Q: The target is a DUF2007 domain-containing protein from Weeksellaceae: MKNPVPVFESESEKEIITVKALLEDAGIAVTDSGADHPKEDNGLASLFVDLPDEARAFKIIDAWLQENESE

The starting binder is an antibody Fv: VH: QVQLVQSGAEVKKPGSSVKVSCKASGGTSSSYYIGWVRQAPGQGLEWVGSVYPKYGIANYARKFQGRVTITADKSSNIAYMELTSLRFEDTAVYYCARSHPGERSYIVGKSERILGVWGQGTTVTVSS VL: QSALTQPPSASGSPGQSVTISCTGTYNDDDSLEGVSWYQQHAGKVPKLMIFEVNKRPSGVPDRFSGSKSGNTASLTVSGLQAEDEADYYCSSYDFDEHELVFGGGTKLTVL

The predicted pose of the binder on its target:
């Protein structure tokens, strides 16, 4: 990952796993903070994508959040 | 309530460097960006760049790439903007601003684009 | 360049409504989704008035409203008051250059 940027943060391991899978299923390479950046500041884990994938990642995450809220 | 206090005014010669500080106080959240915006006399707002202090990740406007370094010391809640090889056209007020979380706080990168609380500004004058 | 074009000036009388436009160079459904508006009184620091097209931060009166249609975002100030006299800037993210862009600013005069 050449230029990593954060796109999603959550206290929920289930949400991190779910969103990571959604992004990877769309062909976006994802790194989480659990592997390289321990969650020690505010209890939030982070997902990172390469900068060129940022806009696509936001659209996917936003759609996922909207779908869950409508139920 | 969040407050941003910036370092004092500076007078610099062409070719030198300036480093402006921005201290955040009052807030409890650590998931925010600090953005930097400048305004030349009688001119509009111009984005310089930002930093995500949690991970030290910075983003710079293309115009400043290679001359600007934006950093943060998370333990002290101080962000810095250093601009090198100063020119007369770098004369401006330099503001820091803390990101507003937006509607969806889980989508971290979007907040970089929303400048919520602003510092008082630091006047940098480049003069020979 | 990913310019945001604003009229250099706008005016209205007390109690009227004024709309300030912000036009991007891209005709894309997503180009202005993250538009913010900032108010700056002479000699003062900017203040966030609108984010994400039409959302108001706490403390901003509801006479300030935002909208967009196509490649143009709009800030509407209704019930115009003397204290609304200020410069107004739109901002949006340039996805190609990965940077935040401001419009040139609009000076609002209250007659």
């Amino acid at each position: 990952m050449k230029n990593p940027v954060p796109v999603f943060e959550s206290e929920s391991e289930k949400e991190i796993i779910t969103v990571k899978a959604l992004l990877e299923d769309a062909g976006i390479a994802v790194t989480d903070s659990g592997a390289d950046h321990p969650k020690e500041d505010n209890g939030l884990a982070s997902l990172f994508v390469d900068l060129p994938d940022e806009a696509r990642a936001f659209k996917i995450i936003d759609a996922w959040l909207q779908e869950n809220e409508s139920e | 309530q969040v407050q941003l206090v910036q370092s004092g005014a500076e007078v610099k010669k062409p070719g030198s460097s300036v480093k402006v500080s921005c201290k955040a106080s009052g807030g409890t959240s650590s998931s925010y960006y600090i953005g930097w915006v400048r305004q030349a006399p009688g001119q509009g707002l111009e984005w310089v760049g930002s930093v995500y202090p949690k991970y030290g990740i910075a983003n710079y406007a293309r115009k400043f790439q290679g001359r600007v370094t934006i950093t943060a010391d998370k333990s002290s809640n101080i962000a810095y903007m250093e601009l090198t090889s100063l020119r007369f056209e770098d004369t401006a007020v330099y503001y820091c601003a803390r990101s507003h979380p937006g509607e969806r706080s889980y989508i971290v990168g979007k907040s970089e684009r929303i400048l919520g609380v602003w510092g008082q500004g630091t006047t940098v004058t480049v003069s020979s | 360049q990913s310019a945001l074009t604003q009229p250099p000036s706008a005016s209205g009388s007390p109690g009227q409504s004024v709309t300030i436009s912000c036009t991007g160079t891209y005709n894309d459904d997503d180009s202005l989704e993250g538009v913010s508006w900032y108010q700056q009184h002479a000699g003062k620091v900017p203040k966030l008035m609108i984010f994400e097209v039409n959302k108001r931060p706490s403390g901003v009166p509801d006479r300030f409203s935002g909208s967009k249609s196509g490649n143009t975002a709009s800030l509407t100030v209704s019930g115009l008051q003397a204290e609304d006299e200020a410069d107004y800037y739109c901002s949006s993210y340039d996805f190609d250059e990965h940077e935040l862009v401001f419009g040139g600013g609009t000076k609002l005069t209250v007659l």

Numbering runs sequentially along each chain. Where is the site?

A: It spans a strand surface, including target P6, F8, E9 and F48, and a neighbouring helix bearing E54, F58, D62 and L65. All structures and binding outcomes here are computed, not measured. Each step is compared with the parent, the best design so far.

Q: The first step changes heavy-chain Y to K at position 52 and light-chain F to V at position 95. Y52 rests on target P6 and hydrogen-bonds to E9; F95 touches A55. Would you expect this to help?

A: No, it should hinder engagement. No reliable pose emerges, so the new contacts are unknown. Losing either ring might be responsible.

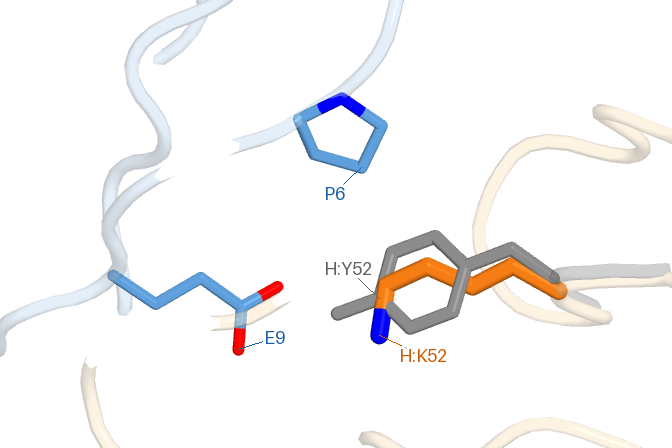
Heavy-chain Y to K at position 52 near target P6 and E9, with the old side chain gray, the new one orange and target residues blue. Here and below, any dashes link polar atoms that lie close in one sampled model; the text follows the consensus of the predictions, so the two can differ.

Q: Say we change heavy-chain Y to R at position 55 and I to S at position 107. Y55 lies against target H37, S46 and F48, hydrogen-bonding to S46; I107 meets F58, I61, D62 and L65. Gain, loss, or no real change?

A: A predicted loss, with no dependable pose. Serine is probably too small and polar for that largely hydrophobic patch, though the arginine may also hurt.

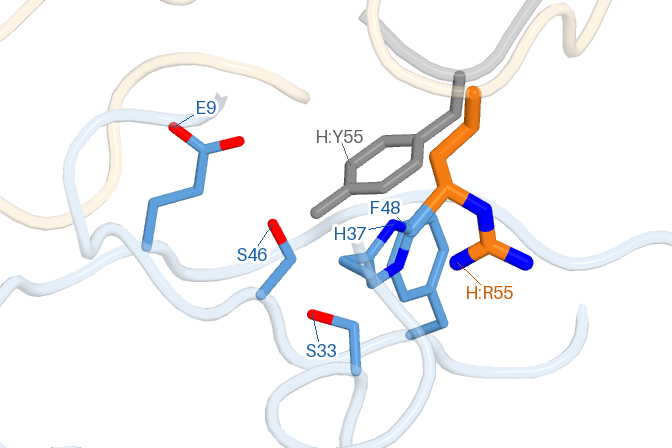
Heavy-chain Y to R at position 55 near target H37, S46 and F48.

Q: Heavy-chain S31 hydrogen-bonds to target E9, while R104 forms salt bridges with D62 and E69 and touches L65. Does S to I at position 31, with R to L at position 104, outperform the parent?

A: No, it is predicted to underperform. The pose is uncertain, but both changes take polar partners away from acidic residues, a plausible cost.

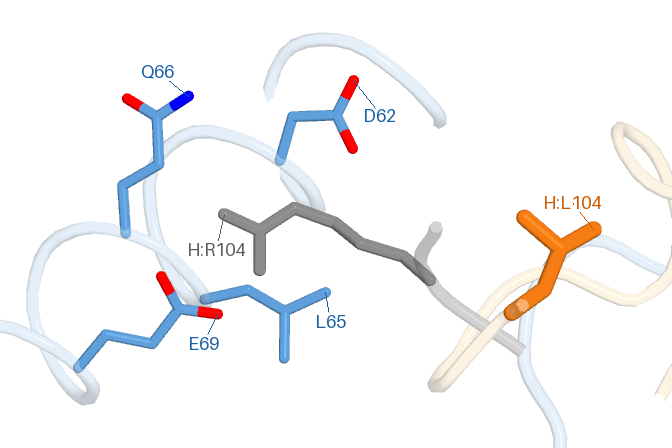
Heavy-chain R to L at position 104 near target D62, L65 and E69.

Q: Heavy-chain G109 only grazes target P6, V7 and F58. Would G to D at position 109 help?

A: No, it should hinder engagement. The aspartate finds no steady partner, heavy-chain V108 loses its backbone hydrogen bond to target V7, and K110 leaves F58. Glycine probably lets this CDR-H3 loop fit closely.

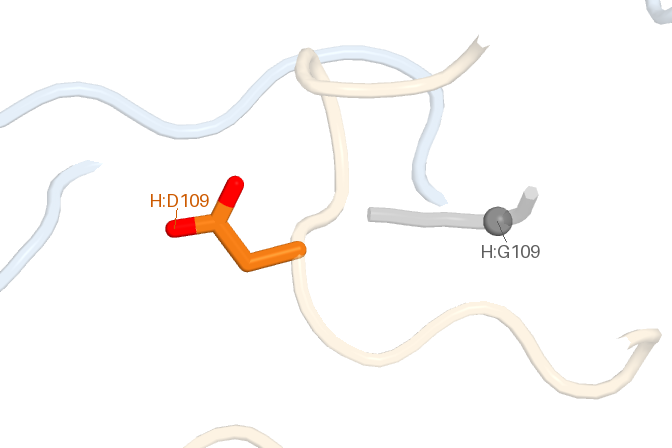
Heavy-chain G to D at position 109, with the old binder overlaid on the new pose and no target residue near enough to draw.

Q: Suppose heavy-chain Y to K at position 55 comes with R to K at position 104, altering the contacts around target F48 and D62. Gain, loss, or neither?

A: A predicted loss. K55 keeps only target F48; K104 keeps D62 and L65 but misses E69. Either lysine's reduced contact could explain it.

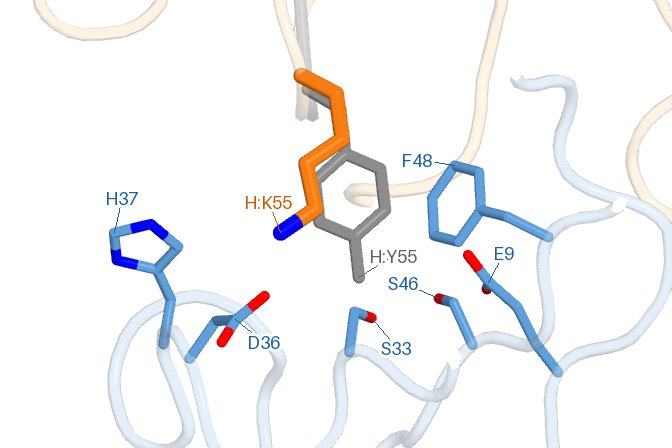
Heavy-chain Y to K at position 55 near target H37, S46 and F48.

Q: Heavy-chain K110 leans on target F58. Does K to G at position 110 beat the parent?

A: No, they are predicted to perform alike. Glycine hardly reaches F58, but light-chain F95 now touches it, while heavy-chain R104 loses target L65 and E69. The lysine apparently contributes little that is irreplaceable.

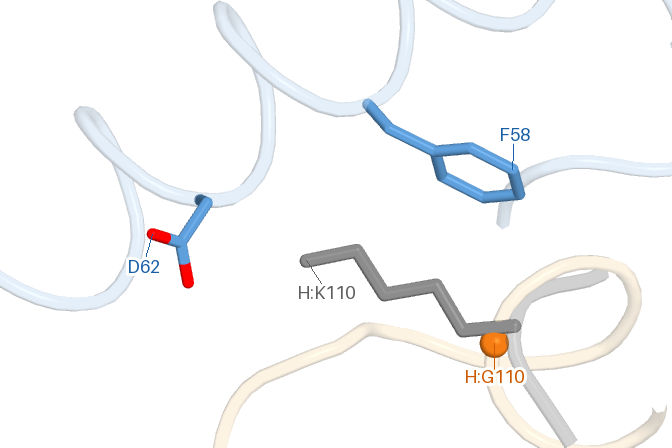
Heavy-chain K to G at position 110 near target F58 and D62.

Q: Heavy-chain I107 covers the patch around target F58 and L65, and E112 sits near target E54. Would I to M at position 107, with E to K at position 112, help?

A: Yes, it should help, and this becomes the parent. M107 keeps the same neighbours, and K112 forms a salt bridge with E54. Turning repulsion into attraction is a likely reason, but the two changes are not tested separately.

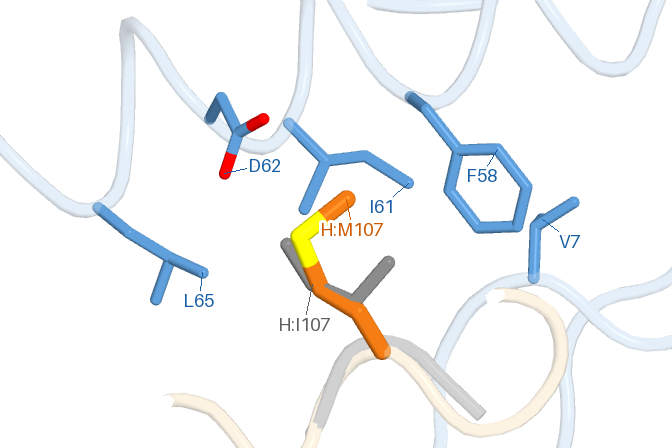
Heavy-chain I to M at position 107 near target F58, I61, D62 and L65.

Q: Take heavy-chain Y to E at position 55 and light-chain F to R at position 95, replacing the rings against target F48 and A55 respectively. Gain, loss, or neither?

A: No real change is predicted, so the parent stays. E55 still touches target F48 and R95 touches A55, though heavy-chain salt bridges to target E40 and D41 disappear. Neither ring seems indispensable.

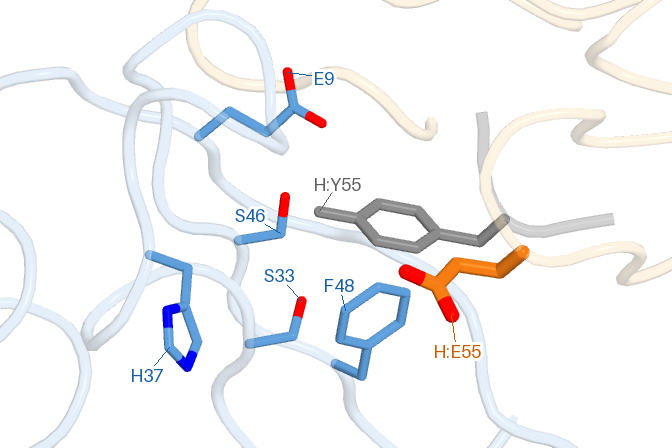
Heavy-chain Y to E at position 55 near target H37, S46 and F48.

Q: In this parent, heavy-chain S30 hydrogen-bonds to target D41 and V108 touches E9. Does S to W at position 30, with V to L at position 108, do better?

A: No, it is predicted to underperform. L108 spreads across target P6 through E9, but W30 merely brushes D41 and N42, and heavy-chain K54 loses D41. The added bulk may cost more in polar contacts than it returns.

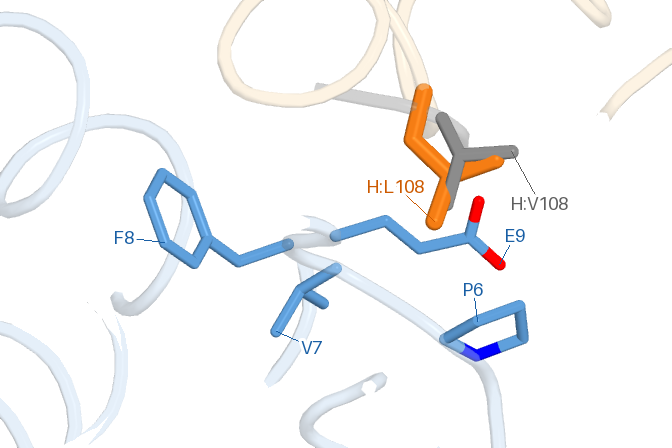
Heavy-chain V to L at position 108 near target P6, V7, F8 and E9.

Q: Heavy-chain Y52 and Y55 hydrogen-bond to target E9 and S46 respectively. Would Y to M at position 52, with Y to R at position 55, help?

A: No, it should hinder engagement. M52 retains target P6, and R55 touches F48 and pairs with D41, but both hydrogen bonds vanish. Since the glutamate variant fares like its parent without the S46 bond, losing the E9 bond or adding positive charge at 55 is more suspect.

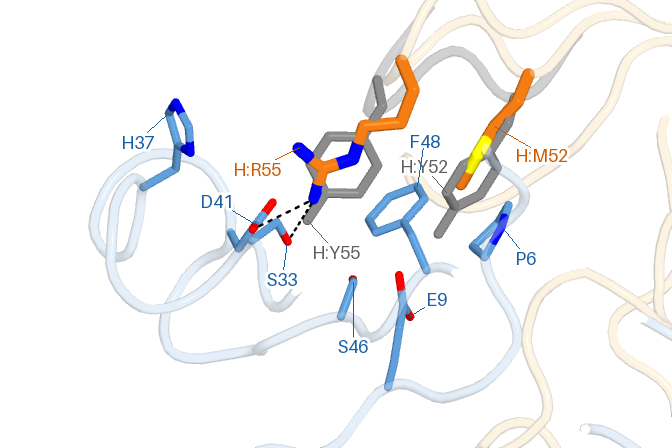
Heavy-chain Y to M at position 52 and Y to R at position 55 near target P6, E9, D41 and F48.

Q: Consider heavy-chain Y to S at position 55, beside target H37, S46 and F48, plus N to Y at position 59, which skims V5 and L51. Gain, loss, or neither?

A: No real change is predicted. S55 keeps only target F48, while Y59 hydrogen-bonds to the backbone of P4. That bond may offset the losses, or the ring at 55 may matter little.

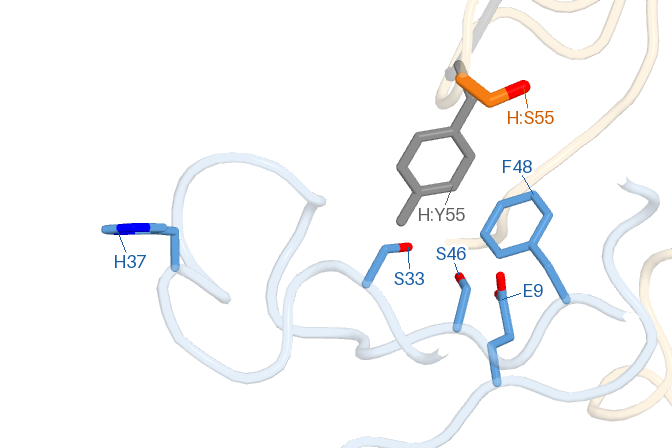
Heavy-chain Y to S at position 55 near target H37, S46 and F48.

Q: In this parent, heavy-chain K110 touches target F58 and forms a salt bridge with D62. Does K to F at position 110 outperform it?

A: Yes, it is predicted to, and it becomes the parent. F110 gives up the salt bridge and lies against F58. Light-chain L32 also reaches F58, and light-chain D29 replaces D30 as the partner of target K59. An aromatic ring probably suits F58 better than lysine does.

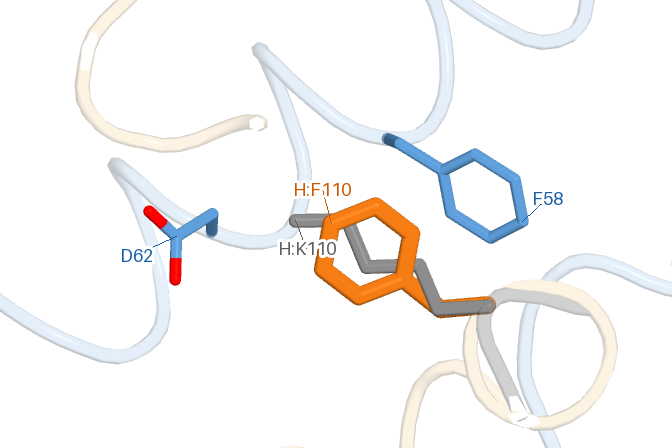
Heavy-chain K to F at position 110 near target F58 and D62.

Q: Heavy-chain S31 now hydrogen-bonds to target N42, and K112 pairs with E54. Would S to D at position 31, with K to R at position 112, help?

A: No, it should hinder engagement. R112 preserves the salt bridge, but D31 sits near target E9. Repulsion between those acids is the likelier cause, though it is not isolated.

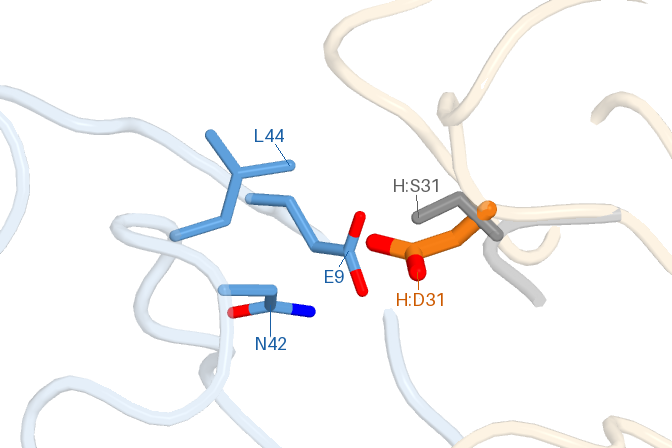
Heavy-chain S to D at position 31 near target E9, N42 and L44.

Q: Heavy-chain K54 forms a salt bridge with target E9. With K to R at position 54, gain, loss, or neither?

A: No real change is predicted, and lysine stays. R54 pairs with both target E9 and D41 and hydrogen-bonds to the backbone of L44. The contacts do not explain why this brings no benefit.

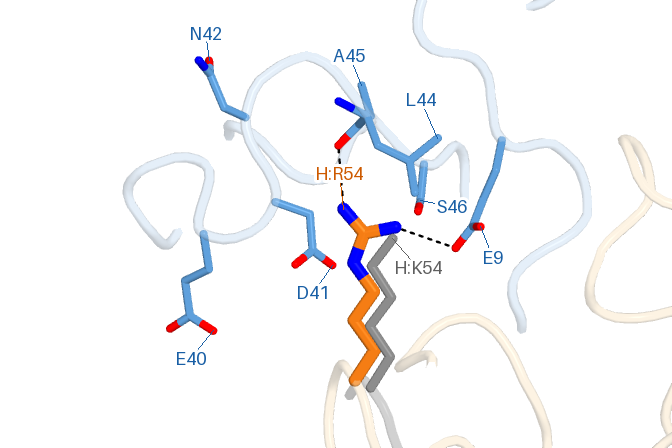
Heavy-chain K to R at position 54 near target E9, D41 and L44.

Q: Heavy-chain F110 rests on target F58, and light-chain Y93 lies against E54 and hydrogen-bonds to it. Does F to V at position 110, with Y to P at position 93, beat the parent?

A: No, it is predicted to underperform by a wide margin. V110 still touches F58, but P93 has no lasting target contact. Proline removes the hydrogen bond and may distort CDR-L3, while valine offers less surface. Both may contribute.

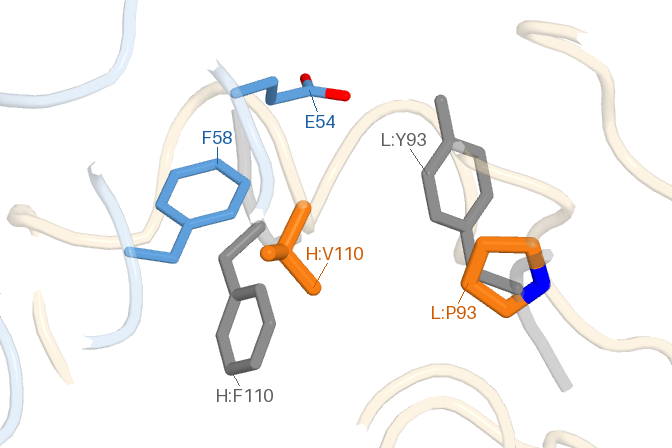
Heavy-chain F to V at position 110 and light-chain Y to P at position 93 near target E54 and F58.

Q: Heavy-chain Y106 touches target F8, S10 and L65, and its backbone hydrogen-bonds to that of E9. Would Y to K at position 106 help?

A: Yes, it should help, and it is kept. K106 retains F8 and the backbone bond, adding a salt bridge to target E15. Lysine probably suits this spot because its hydrocarbon stem covers F8 while its tip reaches the acid.

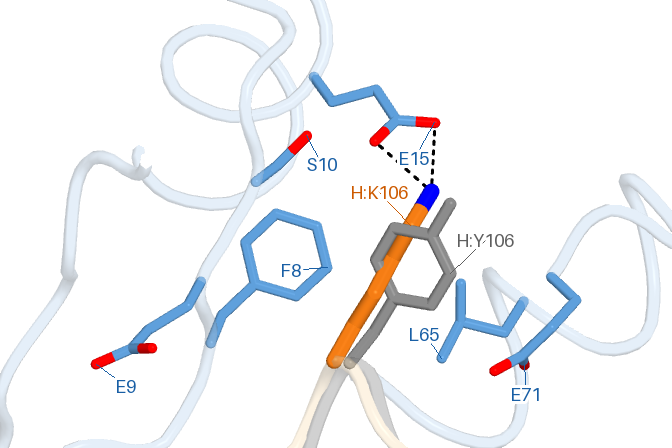
Heavy-chain Y to K at position 106 near target F8, E9 and E15.

Q: Which design is best overall?

A: That last one, predicted to bind far better than the start, with a confidently modelled interface. It carries heavy-chain K106, M107, F110 and K112.

Its sequence is: VH: QVQLVQSGAEVKKPGSSVKVSCKASGGTSSSYYIGWVRQAPGQGLEWVGSVYPKYGIANYARKFQGRVTITADKSSNIAYMELTSLRFEDTAVYYCARSHPGERSKMVGFSKRILGVWGQGTTVTVSS VL: QSALTQPPSASGSPGQSVTISCTGTYNDDDSLEGVSWYQQHAGKVPKLMIFEVNKRPSGVPDRFSGSKSGNTASLTVSGLQAEDEADYYCSSYDFDEHELVFGGGTKLTVL

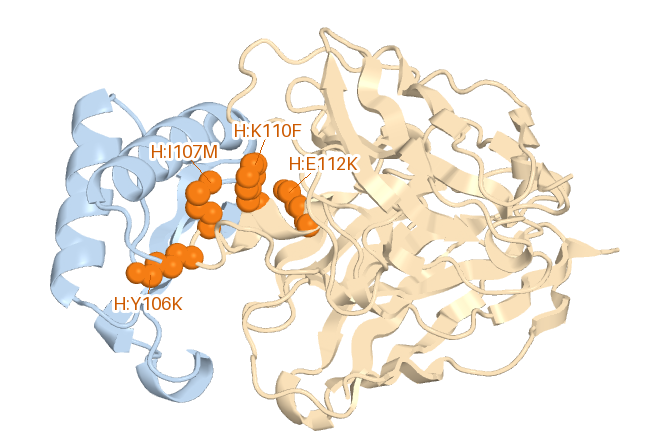
The whole final complex, target pale blue and binder pale orange, with side chains that differ from the start as orange spheres.

Q: What does this target want from a binder?

A: The predictions favor a CDR-H3 with a hydrophobic centre and positive flanks. Heavy-chain M107 and F110 cover the helix around target F58, while R104, K106 and K112 meet D62, E15 and E54. Glycine at heavy-chain 109 appears to let the backbone approach the target strand.

They also favor keeping hydrogen-bonding partners for the acids: heavy-chain S31, Y52 and K54 around target E9, and light-chain Y93 at E54. Heavy-chain 55 and light-chain 95 seem more tolerant.

Avoid aspartate at heavy-chain 109. With less certainty, since these changes come in pairs, avoid acids facing target E9 or E54, serine at heavy-chain 107, positive charge at heavy-chain 55, and proline at light-chain 93. Extra contacts alone do not ensure better predicted binding.